# Minibinder mutations against a helix-turn-helix protein

The target is a helix-turn-helix type 11 domain-containing protein from Eubacteriales.

Target sequence: MGFREMRGGDGVSDVEIRRNEIIELLYTYKKYSIDDCAKRFGVSRRTINYDIVYLMDFYEIDTKPGPHGGISLIDRRPNSHTAYLKPIEIEWLRRKYNEAETEEDRMAAHSILRRFSL

Starting binder sequence: SYQELLERLRERVEEMARDGPTERVVEESKDLARRLIRQLRNPRKPAFLAAVIDDIGDEDPATLLDQFQSAYRVLARAQ

Predicted starting complex, target first:
Amino acid sequence: MGFREMRGGDGVSDVEIRRNEIIELLYTYKKYSIDDCAKRFGVSRRTINYDIVYLMDFYEIDTKPGPHGGISLIDRRPNSHTAYLKPIEIEWLRRKYNEAETEEDRMAAHSILRRFSL
Amino acid sequence: SYQELLERLRERVEEMARDGPTERVVEESKDLARRLIRQLRNPRKPAFLAAVIDDIGDEDPATLLDQFQSAYRVLARAQ
């Protein structure tokens, strides 16, 4: 029951949507400026910078300095070395924990969540 | 030493998650993150990450936690 109540409100959901859209832009374009991201999503460059740090755990992202600082994917595949689950993976696993029909499945979901959620 | 600093940062982030980000814990976490960044070999990622760390400040508790969790994960992987 504790896992179901750990999900945040609309603000957390909005941040997740923006972060997913940023990565889709990087898959679509070779390079994308931080200023253009800020304008596109109606947020500060500071906010985009925090999103980029978040995404750097899951993707190989190159950042370049300058007044129009750019971001690009070095490898179009997700970072295979990440140690932590993405929020959407955590949500899916919480549902599987709650839906588990066997103790083995429940224990497995709980173990994955405990080991790889930060 | 990198691993020791990393474990200390992890402990501060876990404390933030449990008890909320106090001024002391936020400043300690920034100091630990800066010290870790100075030990990284790849100069391009450290410069961007350092600028983001320095800019962490007046945010709601959930945002501060997310910022430090993200920084910790990046620094843990960089080793």

Every structure and outcome here comes from computational prediction, and none from an assay.

## The end of helix 4

Problem: Arg77, in binder helix 4, forms salt bridges with target Asp57 and Glu60, hydrogen-bonds to the backbone of Met56 and rests against Asn79. Is R77Y a predicted upgrade over the parent, the best design so far?

Solution: No, it is a predicted downgrade. The mutant cannot be placed reliably on the target, so its contacts are unknown, but neutral tyrosine probably suffers from losing the salt bridges. The starting design stays the parent unless a mutant improves on it.

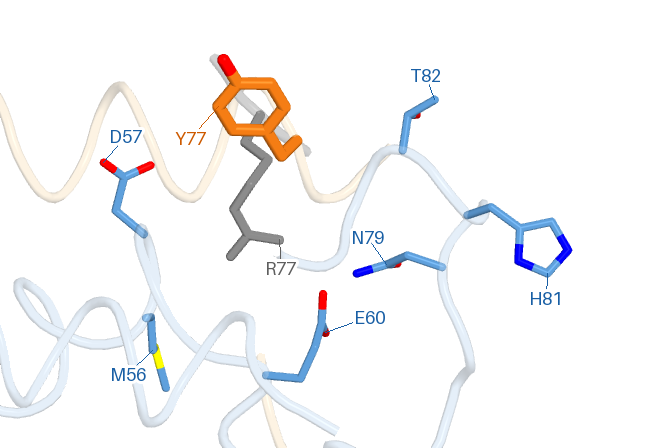
R77Y is shown with the old side chain in gray, the new one in orange, and target residues including Met56, Asp57, Glu60 and Asn79 in blue. In every panel, a dashed line is a polar contact in that particular model; the description keeps to bonds found in a majority of the models.

Problem: Ser70, also in binder helix 4, lies against target Val53 and Tyr54. Does S70N weaken or strengthen predicted binding?

Solution: It weakens predicted binding, and the mutant's position is uncertain. Asparagine's larger, polar amide may fit poorly against these mostly nonpolar neighbours.

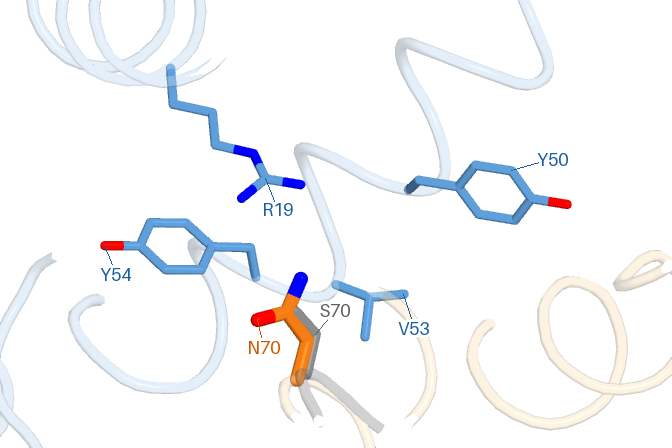
S70N is shown with target Arg19, Tyr50, Val53 and Tyr54.

Problem: Binder Gln69, in helix 4, touches target Leu118 and hydrogen-bonds to its backbone. Is the Q69E mutant predicted to be the better binder?

Solution: No, it is predicted to be far worse, and no dependable complex emerges. Glutamate keeps glutamine's shape but cannot donate a hydrogen bond. Its negative charge may also be unwelcome beside Leu118, where the target chain ends.

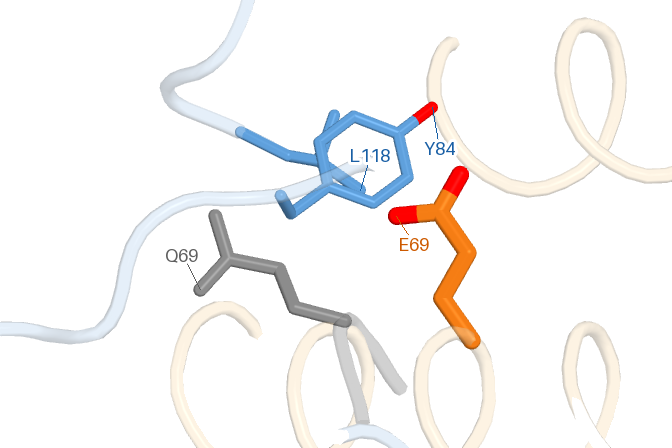
Q69E is overlaid on the parent's pose beside target Tyr84 and Leu118.

## Along helices 3 and 4

Problem: Asp55, in binder helix 3, lies against target Arg46 in a salt bridge, while its backbone hydrogen-bonds to Arg46 and Tyr50. How would D55K change the interaction?

Solution: It is expected to weaken it greatly. The lysine's contacts cannot be established, but reversing the charge likely turns attraction to Arg46 into repulsion.

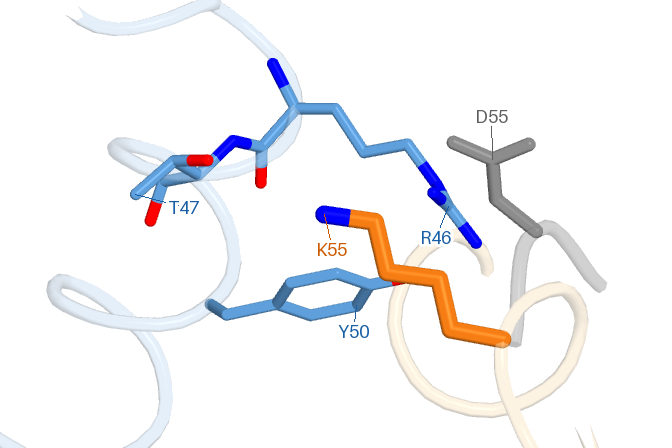
D55K is overlaid on the parent's pose near target Arg46, Thr47 and Tyr50.

Problem: Binder Val74, in helix 4, nestles against target Val53, Met56 and Asp57. Is V74A an upgrade over the parent?

Solution: No, it is a computed downgrade, with no clear binding arrangement. Alanine lacks valine's branching methyl groups and probably leaves some of this surface uncovered.

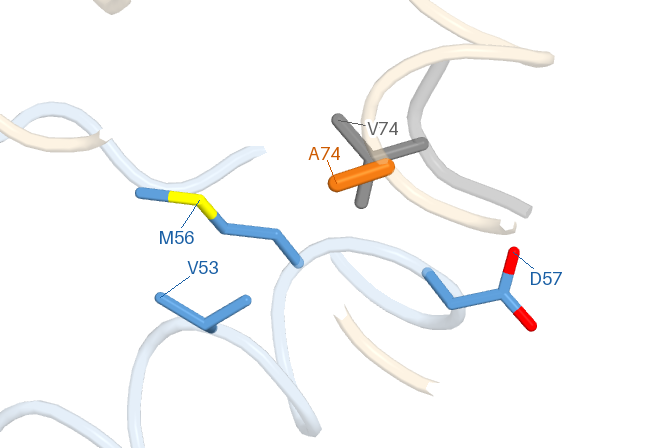
V74A appears with target Val53, Met56 and Asp57.

Problem: Binder Tyr72, in helix 4, leans on target Tyr84 and Leu118. Does Y72D weaken or strengthen binding?

Solution: It sharply weakens modelled binding, and the mutant's placement is in doubt. A broad ring suits aromatic and aliphatic partners, whereas a short, charged aspartate presumably covers little of them and prefers water.

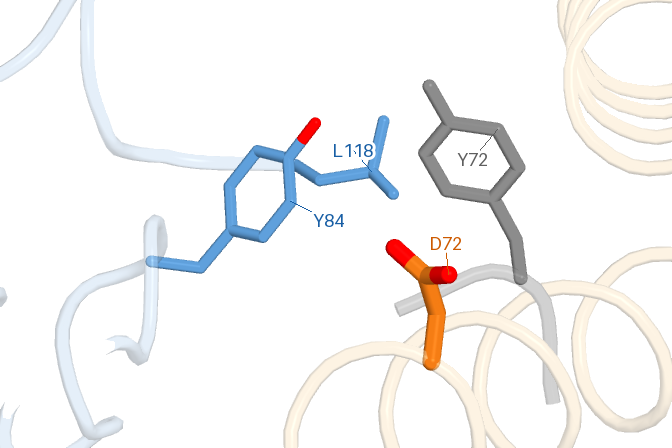
Y72D is superimposed on the parent's pose with target Tyr84 and Leu118.

## The surface around target Val53

Problem: Phe48, in binder helix 3, sits among target Asn49, Ile52, Val53, Met56 and Thr63. Is the F48M mutant predicted to be the better binder?

Solution: No, it is predicted to be much worse, and its contacts are unresolved. Methionine is also hydrophobic, so the loss suggests that this site needs the breadth and rigidity of a ring as well as a nonpolar surface.

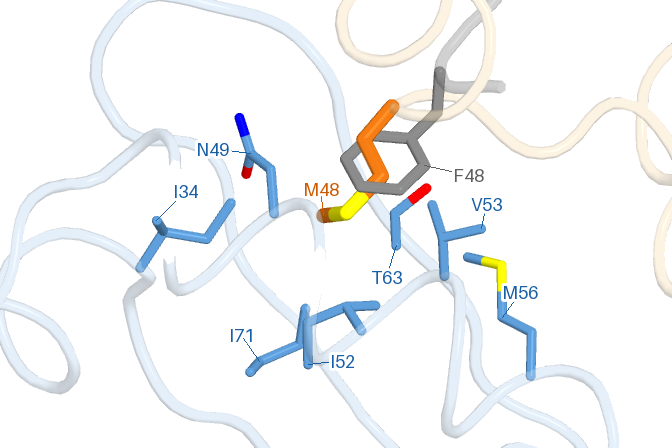
F48M is shown among target residues including Asn49, Ile52, Val53, Met56 and Thr63.

Problem: S70K puts lysine in binder helix 4, where serine meets target Val53 and Tyr54. How would it change the interaction?

Solution: It would severely weaken the predicted interaction, leaving no trustworthy picture of the complex. Lysine is probably too long for the space, and burying its charge would add a further cost.

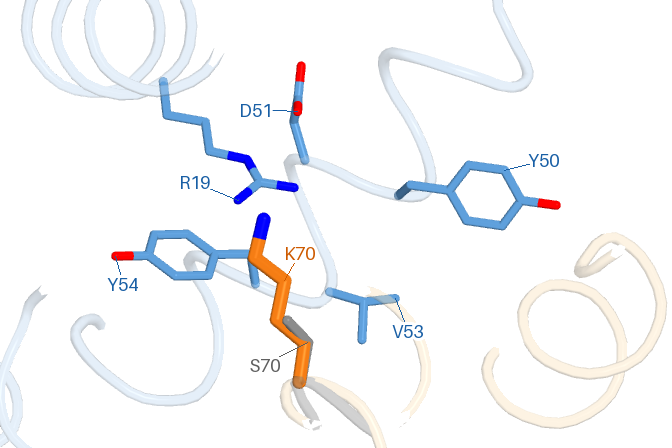
S70K is laid onto the parent's pose near target Arg19, Tyr50, Asp51, Val53 and Tyr54.

Problem: S70M replaces the same binder serine with a nonpolar side chain, next to target Val53 and Tyr54. Is it an upgrade?

Solution: No, it is a large predicted downgrade, and the binder has no assured position. Methionine matches its neighbours chemically, so lack of room is the likelier explanation.

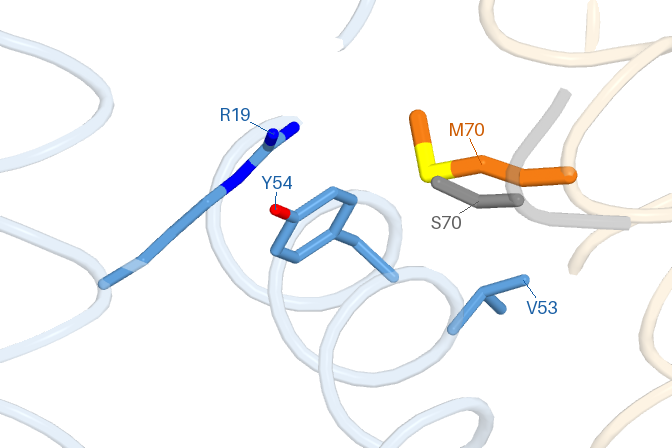
S70M appears beside target Arg19, Val53 and Tyr54.

Problem: Binder Leu49, in helix 3, makes a hydrophobic contact with target Val53. Does L49Q weaken or strengthen binding?

Solution: It greatly weakens computed binding. Where the glutamine would sit is unclear, but valine's side chain offers an amide no hydrogen-bonding partner. The mutation may therefore spoil the nonpolar face that helix 3 presents.

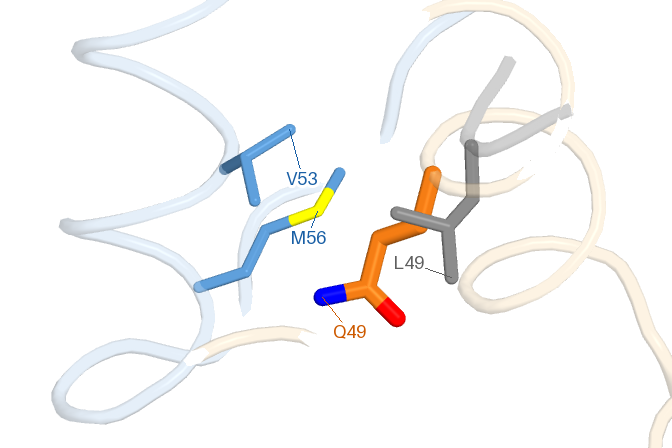
L49Q is shown with target Val53 and Met56.

Problem: F48A removes the ring in binder helix 3 that contacts target Asn49, Ile52, Val53, Met56 and Thr63. Is this mutant predicted to bind better than the parent?

Solution: No, it is predicted to bind far worse, with no reliable fit to the target. Alanine probably leaves a hollow where the ring was. Together with F48M, this suggests that both bulk and shape matter here.

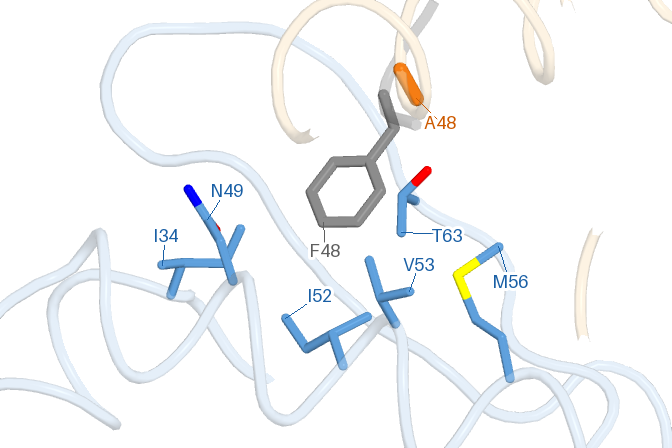
F48A is overlaid on the parent's pose among target Ile34, Asn49, Ile52, Val53, Met56 and Thr63.

Problem: Ile56, in the binder loop between helices 3 and 4, rests on target Tyr50. How would I56A change the interaction?

Solution: It is expected to weaken it. The new contacts are uncertain, but alanine likely covers less of the tyrosine ring than isoleucine does.

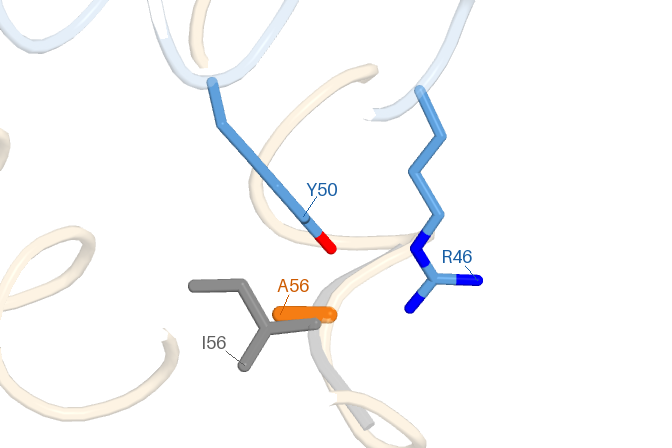
I56A appears with target Arg46 and Tyr50.

Problem: S70Q places a flexible, neutral amide in binder helix 4, where serine touches target Val53 and Tyr54. Is it an upgrade over the parent?

Solution: No, it is a steep computed downgrade, and the complex is poorly defined. Polar, charged and nonpolar replacements have all fared worse than serine. Each is larger, which points to crowding as the shared cause.

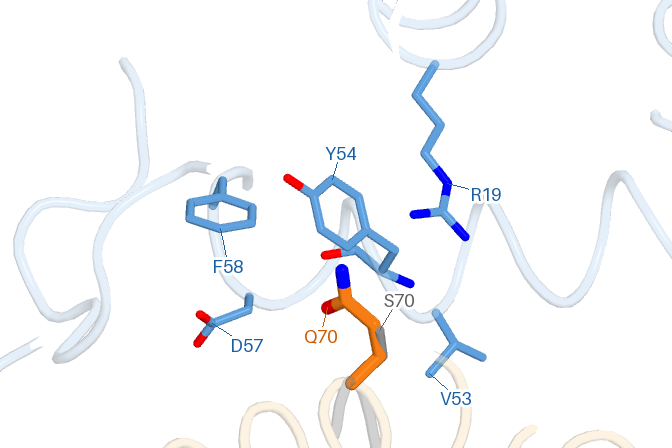
S70Q is superimposed on the parent's pose with target Arg19, Val53, Tyr54, Asp57 and Phe58.

## The charged sites at target Arg46 and Asp57

Problem: Glu59, in the binder loop, lies along target Arg46 and forms a salt bridge with it. Does E59D weaken or strengthen binding?

Solution: It strengthens predicted binding. Asp59 keeps the salt bridge without pressing against Arg46, and the backbone of binder Ile56 gains a hydrogen bond to target Tyr50. The shorter side chain may let the loop settle more comfortably while preserving the charge pair. E59D is carried forward in the new parent.

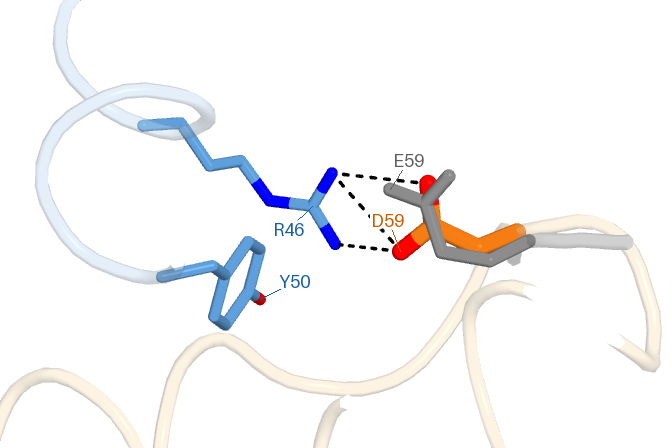
E59D is shown with target Arg46 and Tyr50.

Problem: In this parent, Arg77 of binder helix 4 still pairs with target Asp57 and Glu60 and hydrogen-bonds to the Met56 backbone. Is the R77L mutant predicted to be the better binder?

Solution: No, it is predicted to be worse. Leu77 touches Asp57, but the salt bridges and hydrogen bond are gone. As with tyrosine, neutral bulk seems a poor substitute for positive charge beside this acidic patch.

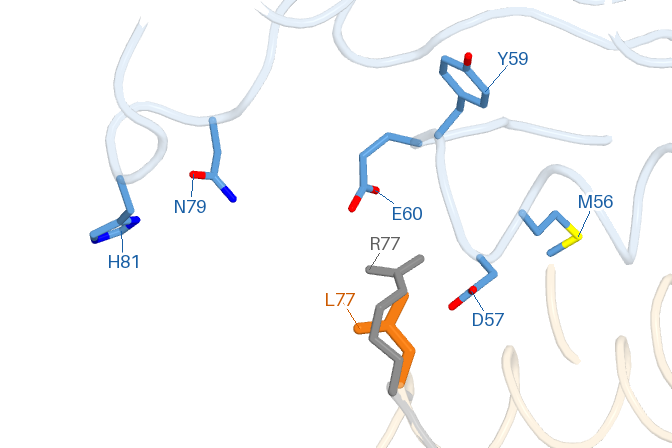
R77L appears with target residues including Met56, Asp57 and Glu60.

## Around target Tyr50 and Tyr54

Problem: S70D introduces a short acidic side chain into binder helix 4, where serine adjoins target Val53 and Tyr54. How would it change the interaction?

Solution: It would greatly weaken the modelled interaction, and the mutant cannot be positioned with confidence. Even aspartate is larger than serine. Asparagine, of similar size, costs the earlier parent less, so burying a charge may add to the crowding.

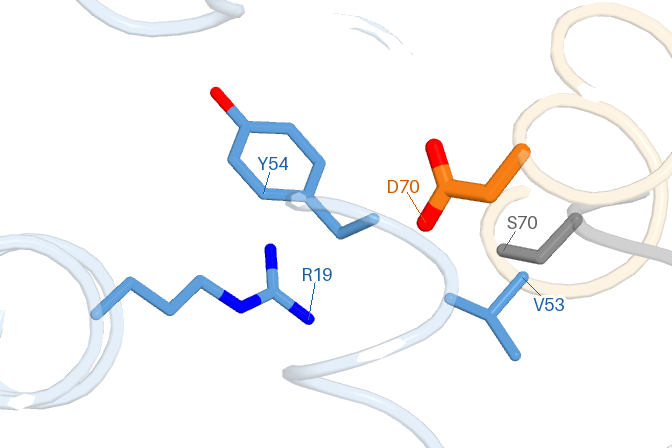
S70D is shown beside target Arg19, Val53 and Tyr54.

Problem: Binder Val52, in helix 3, fits against target Tyr50 and Val53. Is V52L an upgrade?

Solution: No, it is a major predicted downgrade, with no dependable contacts to inspect. Leucine is still nonpolar, but it is longer and branches farther from the backbone, so it may push helix 3 away from the target.

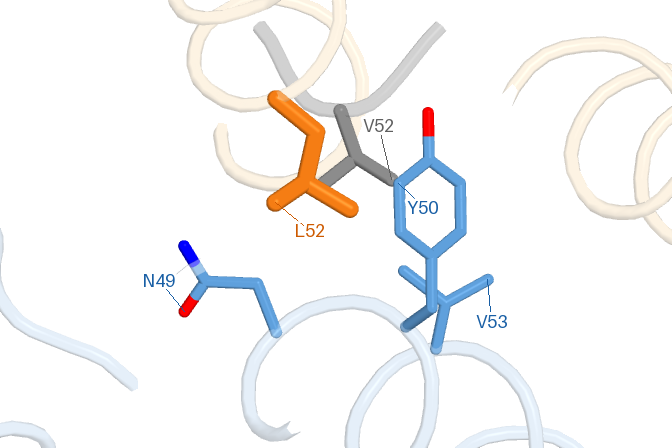
V52L appears with target Asn49, Tyr50 and Val53.

Problem: Gln67, in binder helix 4, touches target Tyr50. Does Q67V weaken or strengthen binding?

Solution: It greatly strengthens predicted binding. Val67 still touches Tyr50, binder Asp59 now rests against that tyrosine and hydrogen-bonds to it, and binder Val52 reaches target Asn49. Meanwhile, the backbones of binder Asp55 and Ile56 lose their hydrogen bonds to Tyr50, and binder Val74 loses contact with target Val53.

A compact, nonpolar valine plausibly suits the ring better than an amide and lets the loop rearrange around it, though the contacts alone do not explain the size of the gain. Q67V joins E59D in the parent.

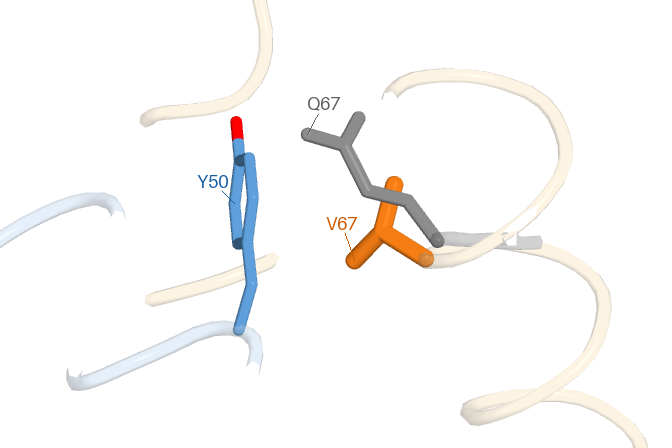
Q67V is shown with target Tyr50.

Problem: Asp59, in the binder loop, now forms a salt bridge with target Arg46 and both touches and hydrogen-bonds to Tyr50. Is the D59V mutant predicted to be the better binder?

Solution: No, it is predicted to be far worse, and its binding arrangement is unresolved. Valine's side chain can supply neither the salt bridge nor the hydrogen bond, which probably accounts for the loss. The parent keeps Asp59.

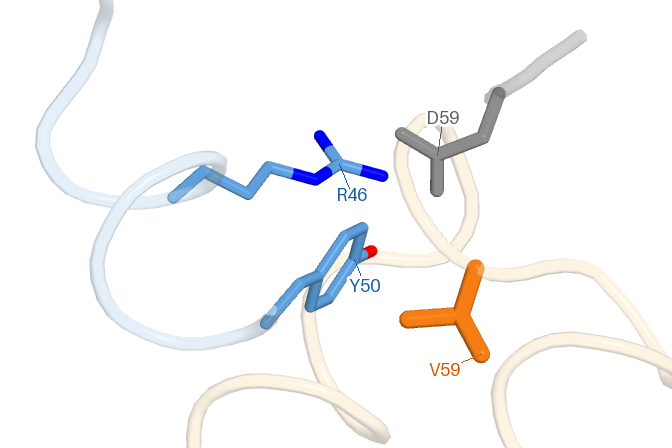
D59V is overlaid on the parent's pose beside target Arg46 and Tyr50.

## The interface as a whole

The best design overall carries E59D and Q67V. It is predicted to bind far better than the starting design, and its interface is modelled with confidence.

Final binder sequence: SYQELLERLRERVEEMARDGPTERVVEESKDLARRLIRQLRNPRKPAFLAAVIDDIGDDDPATLLDVFQSAYRVLARAQ

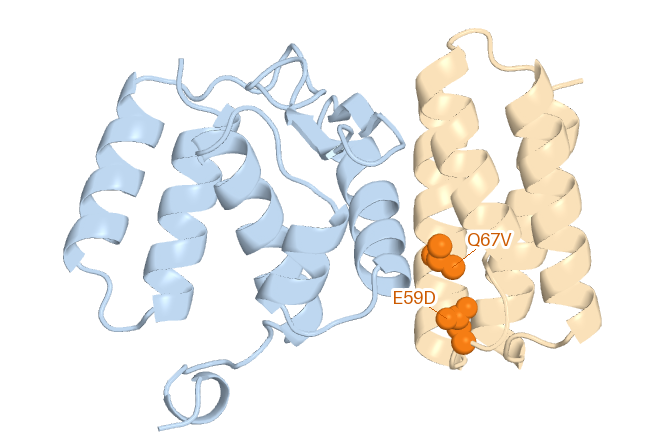
The final complex shows the target in pale blue and the binder in pale orange, with the E59D and Q67V side chains as orange spheres.

The predictions favor a closely fitted, mostly nonpolar face over target Tyr50, Val53 and Met56. On the binder, that means an aromatic ring at Phe48, a compact branch at Val52, and hydrophobic side chains at Leu49, Ile56 and Val74. Valine is strongly preferred to glutamine at position 67. Position 70 appears to need a very small side chain, since serine outperforms every larger replacement tried.

Around that face, the predictions favor complementary charges: binder Asp55 and Asp59 near target Arg46, and binder Arg77 beside target Asp57. Asp55 keeps only its backbone hydrogen bond to Arg46 in the final complex, so the case for its charge rests on the starting design. Likewise, binder Gln69 and Tyr72 are preferred to the acidic replacements tried there, although neither contacts the target in the final model.

The changes the predictions discourage are shrinking the hydrophobic contacts or making them polar, replacing the ring at binder position 48, adding bulk at 52 or 70, and removing or reversing the charges that face target Arg46 and Asp57.